# Mutating a nanobody against a Porphyromonas DUF4375 protein

The starting design was a 120-residue nanobody that engaged a DUF4375 domain-containing protein from an unclassified Porphyromonas with all three CDR loops. The structures and outcomes described here are model predictions, and experiments might show different effects on binding.

Target sequence: MSTREKQLELITGLFCDLLRESNPNRLQVGLSDLFVQINPTTGEVSLFSDEDELLGSCTIFSWAKGNDSDYQAVVAEALPILREAVAILEQRGWWQHNLFERPFSVELVSQDFETIEELLFLDDDLVKVTTPLLQGLNEDLDKFLADLLGDLK

Starting nanobody: QVKLQQSGGGLVQPGGSLRLSCAASESILNAYRLGWYRQAPGNQRELVATIRSNGRTKYADSVKGRFTISRDNAKNTVYLQMNNLEPGDTAVYYCNLRVAVSFNERESYWGQGTQVTVSS

Folding the sequences together gives this model.
């Protein structure tokens, strides 16, 4: 499995844990915004609610760049993976769960909690996903996603 | 420490309009989120509207199309324009300002509350 595929697996899993029945810390109340923040020192990726609660985290060591001056490099490396993870889950209907209260957004935020990129926006009949084409996913990745999504109930 | 001073509430008939103001004692330019919440007696505090530093706004379904949040950075003030008010809008309204202090450390400041009463 390539480095990109491992990172995608970790990020997709981080999102999926929000609803995973086996997760004792899964969402129990509605969520209107989901914020993704990356620590450029440790490579820790954290999910926060719109009430500033930590919802989950994972570490992607290659995203640890040492200090704040390298944050643009971290964003440039992470953003394609984050966009792809969000888009894959949207294609599979995962964001349709009623605990994601519309209007709902997923946003990558800076160290100062400023929006860097909107990864997903859902409002009534409007869905906005900012990602490149999903065509051409390899068979190994499709199997991984099917297995991951099959565990989410 | 930021202090938030609210004004603009009161009693209004159904269908009427009010504008709430919330003036900050310091610049709001480094606030990543400004918002209005409300709490009716016997209910939990609920989100009404937010505005982020990039200008993005969000509204509760119950107020969409009737309420508008805005900000004036030069006056360090956030506003809530409330049109076509209904008895269900009766509540104490609170403004909220959120700032980042450091990585993973955020602070939240609340106004004192402003009563809005919509009665026949």
């Amino acid at each position: 499995m390539s480095t990109r595929e491992k990172q995608l697996e970790l990020i997709t899993g981080l999102f999926c844990d929000l609803l995973r029945e086996s997760n004792p810390n899964r969402l129990q109340v509605g969520l209107s915004d989901l914020f993704v923040q990356i620590n450029p020192t440790t490579g820790e990726v954290s999910l926060f609610s719109d009430e500033d609660e930590l919802l989950g985290s994972c570490t992607i060591f290659s995203w640890a760049k040492g200090n704040d001056s390298d944050y643009q490099a971290v964003v440039a490396e992470a953003l394609p993976i984050l966009r792809e993870a969000v888009a894959i889950l949207e294609q599979r209907g995962w964001w349709q769960h009623n605990l994601f209260e519309r209007p709902f957004s997923v946003e990558l935020v800076s160290q100062d909690f400023e929006t860097i990129e909107e990864l997903l926006f859902l409002d009534d009949d409007l869905v906005k996903v900012t990602t490149p084409l999903l065509q051409g996913l390899n068979e190994d990745l499709d199997k991984f996603l099917a297995d991951l999504l099959g565990d989410l109930k | 420490q930021v202090k938030l001073q609210q004004s603009g509430g009161g009693l209004v008939q159904p269908g009427g309009s009010l504008r709430l103001s919330c003036a900050a004692s310091e610049s709001i330019l480094n606030a990543y989120r400004l918002g209005w919440y409300r709490q009716a007696p016997g209910n939990q505090r609920e989100l009404v509207a937010t505005i982020r530093s990039n200008g993005r706004t969000k509204y509760a379904d119950s107020v969409k199309g009737r309420f508008t949040i805005s900000r004036d950075n030069a006056k360090n003030t956030v506003y809530l324009q409330m049109n076509n008010l209904e008895p269900g809008d009766t509540a104490v309204y609170y403004c909220n300002l959120r700032v980042a202090v450091s990585f993973n450390e955020r602070e939240s400041y609340w106004g004192q509350g402003t009563q809005v009463t919509v009665s026949s």

Numbering is sequential along each chain and follows no antibody scheme.

The nanobody set basic side chains against an acidic surface. In CDR1, its Y32 hydrogen-bonded to target D52 and rested on F113, while its R33 bonded to the target's D50 backbone. In CDR2, its R52, R56 and K58 formed salt bridges with target E107, E118 and D33 between them. In CDR3, its R98 and R106 both paired with target D52, and its F103 lay across target residues Q37 to P40 and Q111.

Each step mutated the best design up to that point, called the parent sequence. All mutations were in the nanobody.

## Step 1: R33→K and N54→D

R33→K in CDR1, together with N54→D in CDR2, was predicted to impair binding. The variant could not be placed reliably on the target, so its contacts were unknown. Lysine's shorter reach may have cost the bond to the target's D50 backbone, while aspartate brought negative charge toward an acidic surface where N54 had only grazed target T115. The parent sequence was kept.

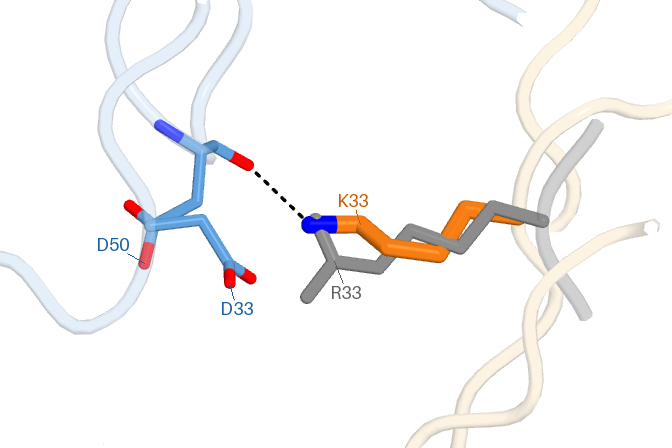
R33→K near target D33 and D50, with the old side chain gray, the new one orange and target residues blue. Here and below, any dashes link polar atoms that lie close in one sampled model; the description keeps to bonds found in a majority of the models.

## Step 2: R52→L and K58→Q

With R52→L and K58→Q, both in CDR2, computed binding went down. No dependable pose emerged, and the pair was dropped. R52 had paired with target E107, leaned on F35 and hydrogen-bonded to T115 and the F113 backbone. K58 had paired with target D33 and bonded to S105 and the S32 backbone. Neither neutral replacement could form a salt bridge, a plausible cause of the decline.

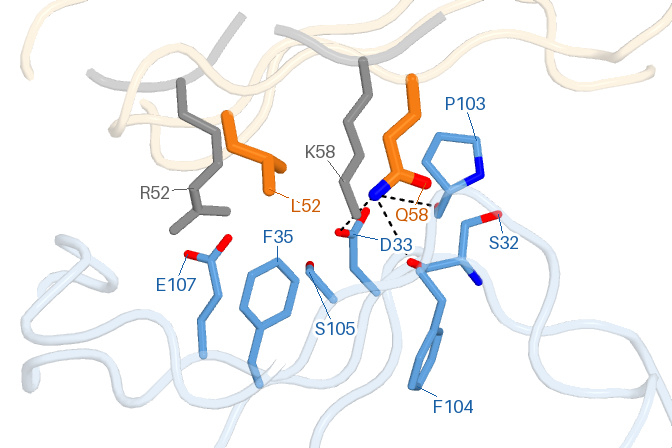
R52→L and K58→Q with target S32, D33, F35, S105 and E107.

## Step 3: Y32→H and R106→D

The variant carrying Y32→H in CDR1 and R106→D in CDR3 ranked lower and was discarded. Its position on the target was uncertain. Both original residues had contacted target D52 and F113, and R106 had also lain against F48. Aspartate turned an attraction to D52 into a likely repulsion, though histidine's smaller, more polar ring may have contributed too.

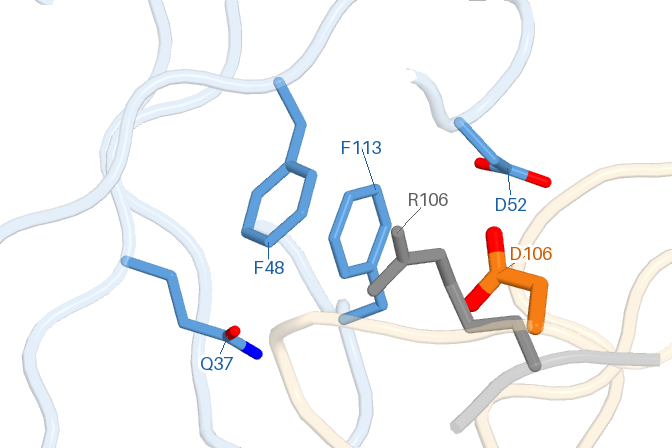
R106→D laid onto the parent's pose, with target F48, D52 and F113.

## Step 4: R52→W and R98→Q

Combining R52→W in CDR2 with R98→Q in CDR3 gave a design that underperformed in silico. It had no trustworthy pose and was set aside. Glutamine could not reproduce R98's salt bridges to target E51 and D52, and bulky tryptophan could not replace R52's pairing with target E107. Either loss might have mattered.

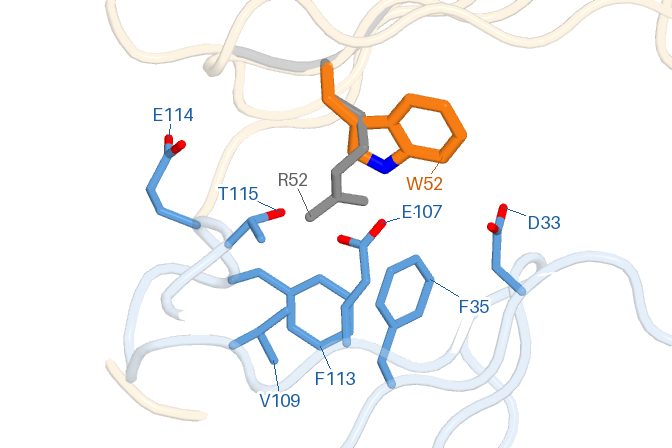
R52→W laid onto the parent's pose, with target F35, E107, F113 and T115.

## Step 5: N30→S and F103→W

N30→S in CDR1 and F103→W in CDR3 left computed binding about the same. Nanobody position 30 had no lasting contact with either side chain. The larger indole of W103 kept phenylalanine's contacts and also reached target Y71. Elsewhere, the nanobody's S53 lost a hydrogen bond to target E114 and its R98 lost the bridge to E51, perhaps offsetting that gain. The parent sequence stayed.

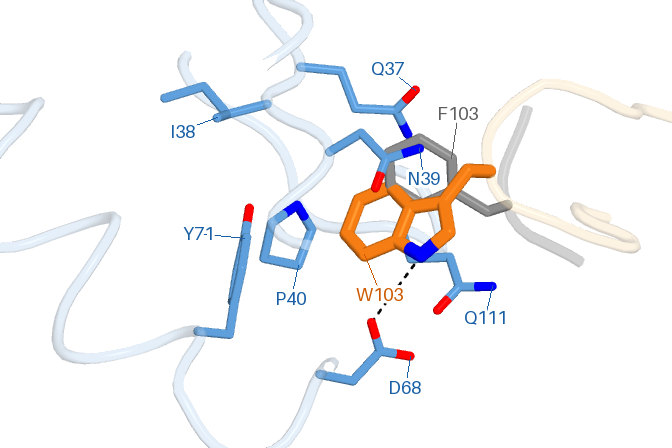
F103→W with target Q37 to P40, D68, Y71 and Q111.

## Step 6: Y32→L and N104→L

Two leucine mutations, Y32→L in CDR1 and N104→L in CDR3, ranked below the parent sequence. The binding mode was unresolved, and neither was retained. Leucine offered no flat ring for target F113 and no hydroxyl for D52. N104 had only brushed target Q37 and F48, so the contacts said little about its part.

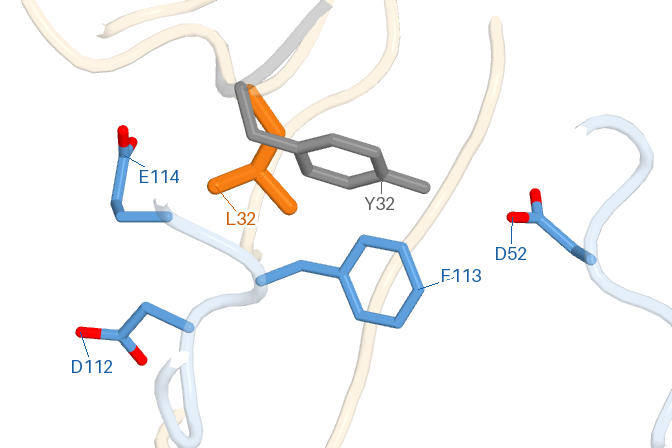
Y32→L laid onto the parent's pose, with target D52, D112, F113 and E114.

## Step 7: Y32→D and K58→L

Computed binding fell with Y32→D in CDR1 and K58→L in CDR2. This variant also lacked a reliable pose and was dropped. Aspartate replaced a ring with a negative charge near target D52, while leucine removed the positive charge facing target D33. Both changes probably worsened the match to the acidic surface.

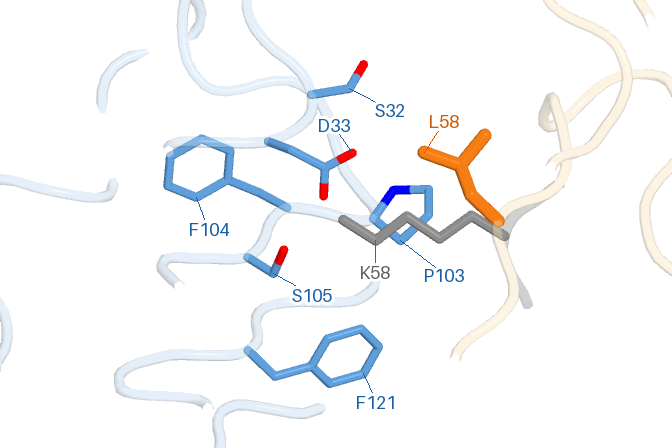
K58→L laid onto the parent's pose, with target S32, D33 and S105.

## Step 8: A31→G and Y59→W

A31→G in CDR1 plus Y59→W in CDR2 underperformed in silico and was not kept. No convincing pose was found. The old contacts did not explain the result, since A31 had no stable partner and Y59 only skimmed target P103. An effect on the nanobody's own loop shapes was possible.

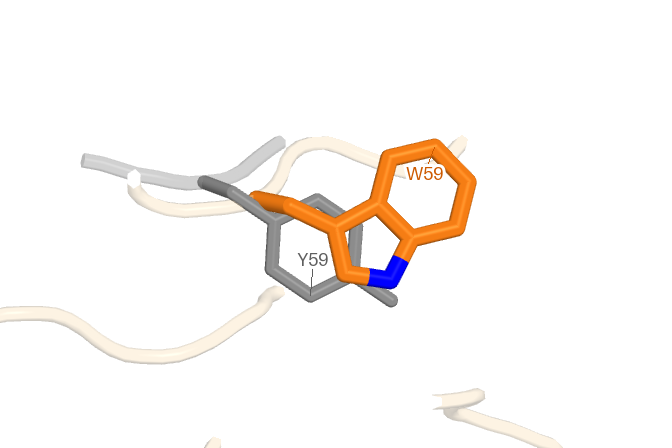
Y59→W, with no target residue close enough to be drawn.

## Step 9: R52→N and N54→E

The CDR2 mutations R52→N and N54→E were predicted to impair binding. The variant's placement was doubtful, and the starting design remained the parent sequence. Together the mutations removed a positive charge and added a negative one near target E107 and T115, which probably suited this acidic region poorly.

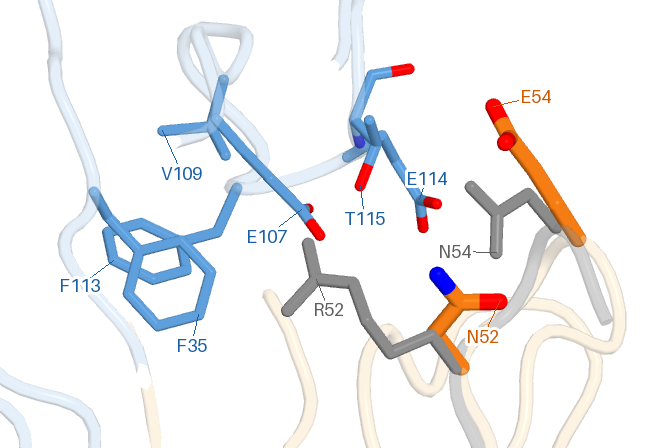
R52→N and N54→E laid onto the parent's pose, with target F35, E107, E114 and T115.

## Step 10: R33→L and F103→W

With R33→L in CDR1 and F103→W in CDR3, computed binding went up, and the variant became the parent sequence. L33 gave up arginine's bond to the target's D50 backbone and settled against E51. W103 added contacts with target Y71 and S110, plus hydrogen bonds to D68 and Q111.

The pose also shifted. The nanobody's framework L47 met target E51, its R56 paired with D33 and its K58 moved against D50. The R52 bridge to target E107, the R56 bridge to E118 and the K58 bond to the S32 backbone were lost. Since F103→W had been neutral alongside N30→S, leucine may have allowed a seating that used the indole better, but neither mutation was tested alone.

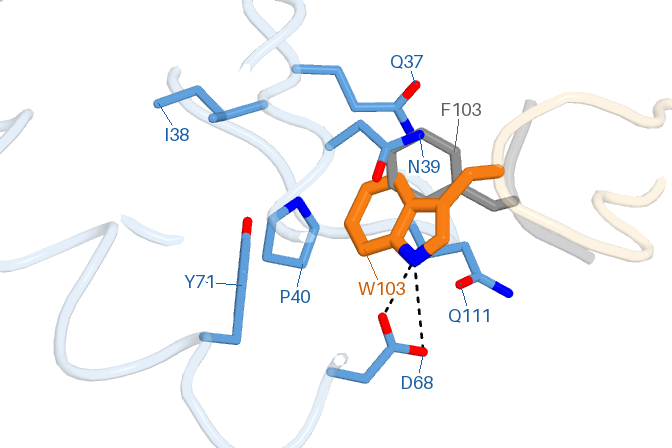
F103→W with target Q37 to P40, D68, Y71 and Q111.

## Step 11: Y32→F and S102→G

Y32→F in CDR1 and S102→G in CDR3 ranked far higher, and both were carried forward. F32 still lay against target D52 and F113 but lacked the hydrogen bond to D52. Position 102 only grazed target Q111, before and after. The nanobody's N104 gained contact with target F48, and its R56 exchanged a bridge to E107 for a bond to the P103 backbone. Its W103 lost the contact with target S110 and the hydrogen bond to Q111.

These modest changes did not explain so large a gain. Removing the hydroxyl may have lowered the cost of burying the ring, or glycine may have eased the CDR3 backbone.

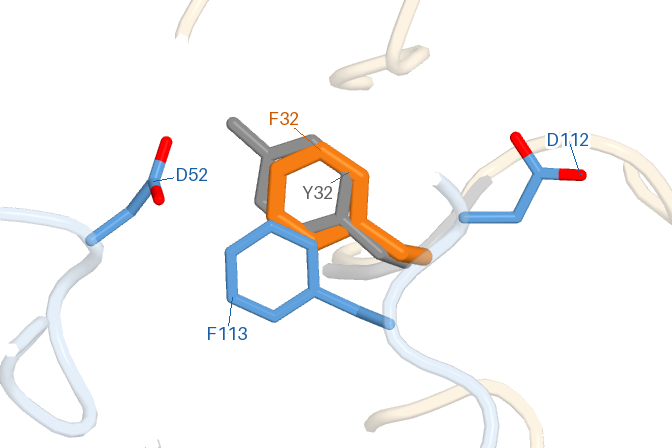
Y32→F with target D52, D112 and F113.

## Step 12: F32→Y and S108→E

F32→Y in CDR1, paired with S108→E in CDR3, lowered computed binding, so the parent sequence was kept. Y32 regained its hydrogen bond to target D52, while position 108 had no steady partner with either side chain. The nanobody's W103 recovered contact with target S110, and its R56 lost the bond to the P103 backbone. The result fitted a preference for phenylalanine, although the added negative charge could also have been responsible. A restored hydrogen bond did not guarantee a better rank.

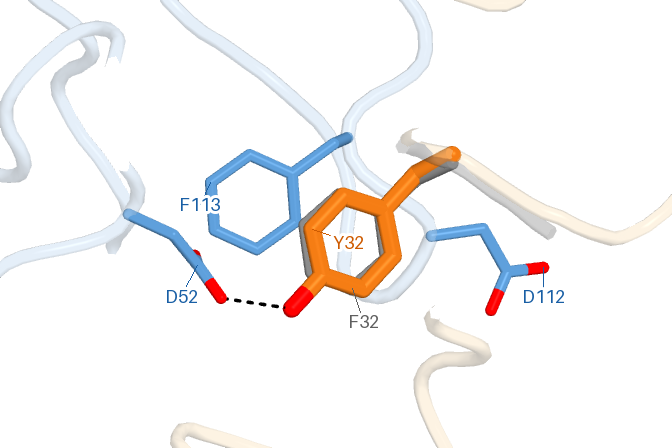
F32→Y with target D52, D112 and F113.

## Step 13: K58→H and N104→Y

The combination of K58→H in CDR2 and N104→Y in CDR3 ranked far lower. It yielded no reliable pose and was discarded. In the parent sequence, K58 bridged target D50 and E51 and bonded to the G30 backbone, a role poorly suited to the shorter, mostly neutral histidine. Tyrosine may also have crowded target F48, against which N104 had rested.

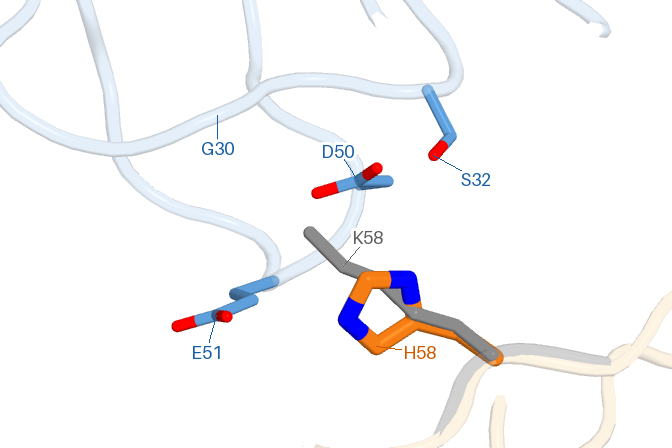
K58→H laid onto the parent's pose, with target G30, S32, D50 and E51.

## Step 14: R52→P and S53→K

The neighboring CDR2 mutations R52→P and S53→K were predicted to improve binding, giving a new parent sequence. Proline gave up R52's contacts with target F35 and the D50 backbone and made no lasting ones of its own. S53 had by then no steady partner, whereas K53 formed salt bridges with target D112 and E114 and bonded to the D112 backbone. The nanobody's N54 also gained a bond to target D33, its R56 a bond to the S32 backbone and its A100 a contact with D112.

The positive charge had in effect moved to a position with acidic partners. Unlike in the earlier replacements of R52, the arginine had already lost its salt bridge, which may have made it easier to spare.

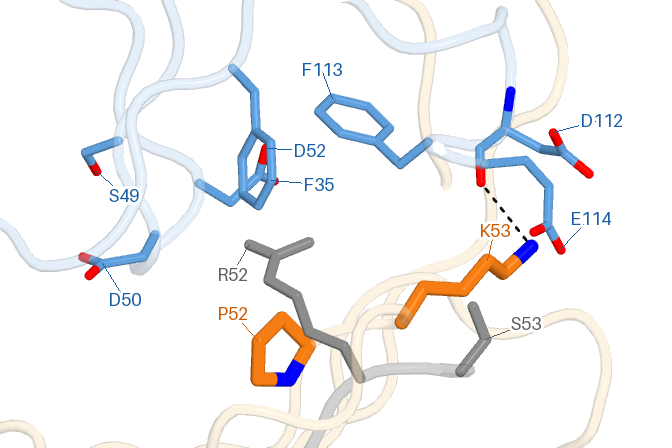
R52→P and S53→K with target F35, D50, D112 and E114.

## Step 15: P52→R and A100→P

P52→R in CDR2 with A100→P in CDR3 underperformed in silico, leaving the parent sequence unchanged. Arginine again touched target F35, and P100 kept alanine's contact with target D112. However, the nanobody's K53 lost both its bonds to D112 and its close contact with E114. Proline at position 52 may have helped aim the lysine, or proline at position 100 may have disturbed the fit around D112.

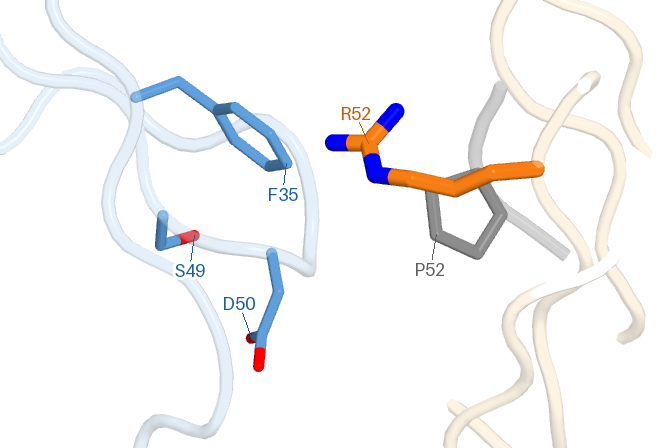
P52→R with target F35, S49 and D50.

## Step 16: L33→A and K53→S

Computed binding dropped sharply with L33→A in CDR1 and K53→S in CDR2. The variant had no dependable pose and was not retained. Serine could not replace lysine's salt bridges to target D112 and E114, the likelier cause. L33 had only lightly touched target D50, E51 and D52, though shrinking it might also have changed how the nanobody sat.

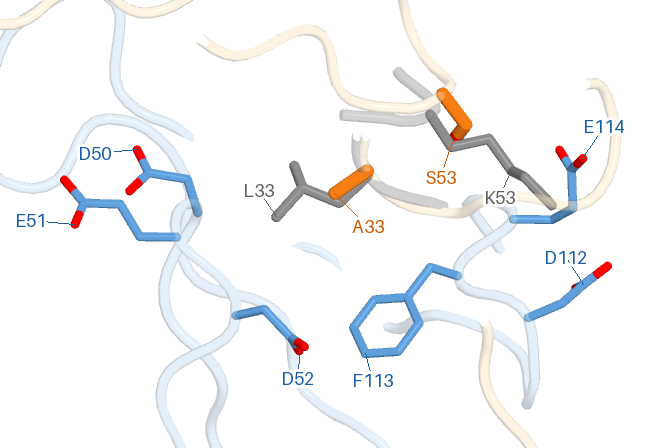
K53→S and L33→A laid onto the parent's pose, with target D50, E51, D52, D112 and E114.

## The resulting design

The best design came from step 14 and carried Y32→F, R33→L, R52→P, S53→K, S102→G and F103→W. It ranked far higher than the starting design, and its interface was predicted with confidence.

Final nanobody: QVKLQQSGGGLVQPGGSLRLSCAASESILNAFLLGWYRQAPGNQRELVATIPKNGRTKYADSVKGRFTISRDNAKNTVYLQMNNLEPGDTAVYYCNLRVAVGWNERESYWGQGTQVTVSS

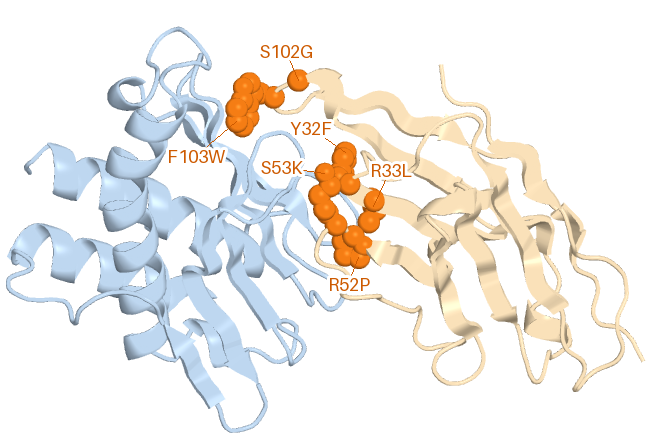
The whole final complex, with the target pale blue, the nanobody pale orange and side chains that differ from the start as orange spheres.

## What this target wants from a binder

The predictions favored long, positively charged side chains placed at specific target acids. The nanobody's K53 met target D112 and E114, its R56 met D33, its K58 met D50 and E51, and its R98 and R106 met D52. Placement seemed to matter more than total charge, since the best design did without the arginines at positions 33 and 52.

Aromatic rings carried much of the remaining interface. The predictions favored the nanobody's F32 against target D52 and F113, and its W103 across target Q37 to P40 and Y71 with a hydrogen bond to D68. Nanobody L47, N54, A100 and N104 supplied smaller contacts, while L33, P52 and G102 may have helped through fit or loop shape.

The predictions disfavored variants that added an acidic residue, removed the charge at nanobody position 53, 58, 98 or 106, put histidine, leucine or aspartate at position 32, or enlarged N104. Because mutations always came in pairs, these preferences remained inferences from combinations.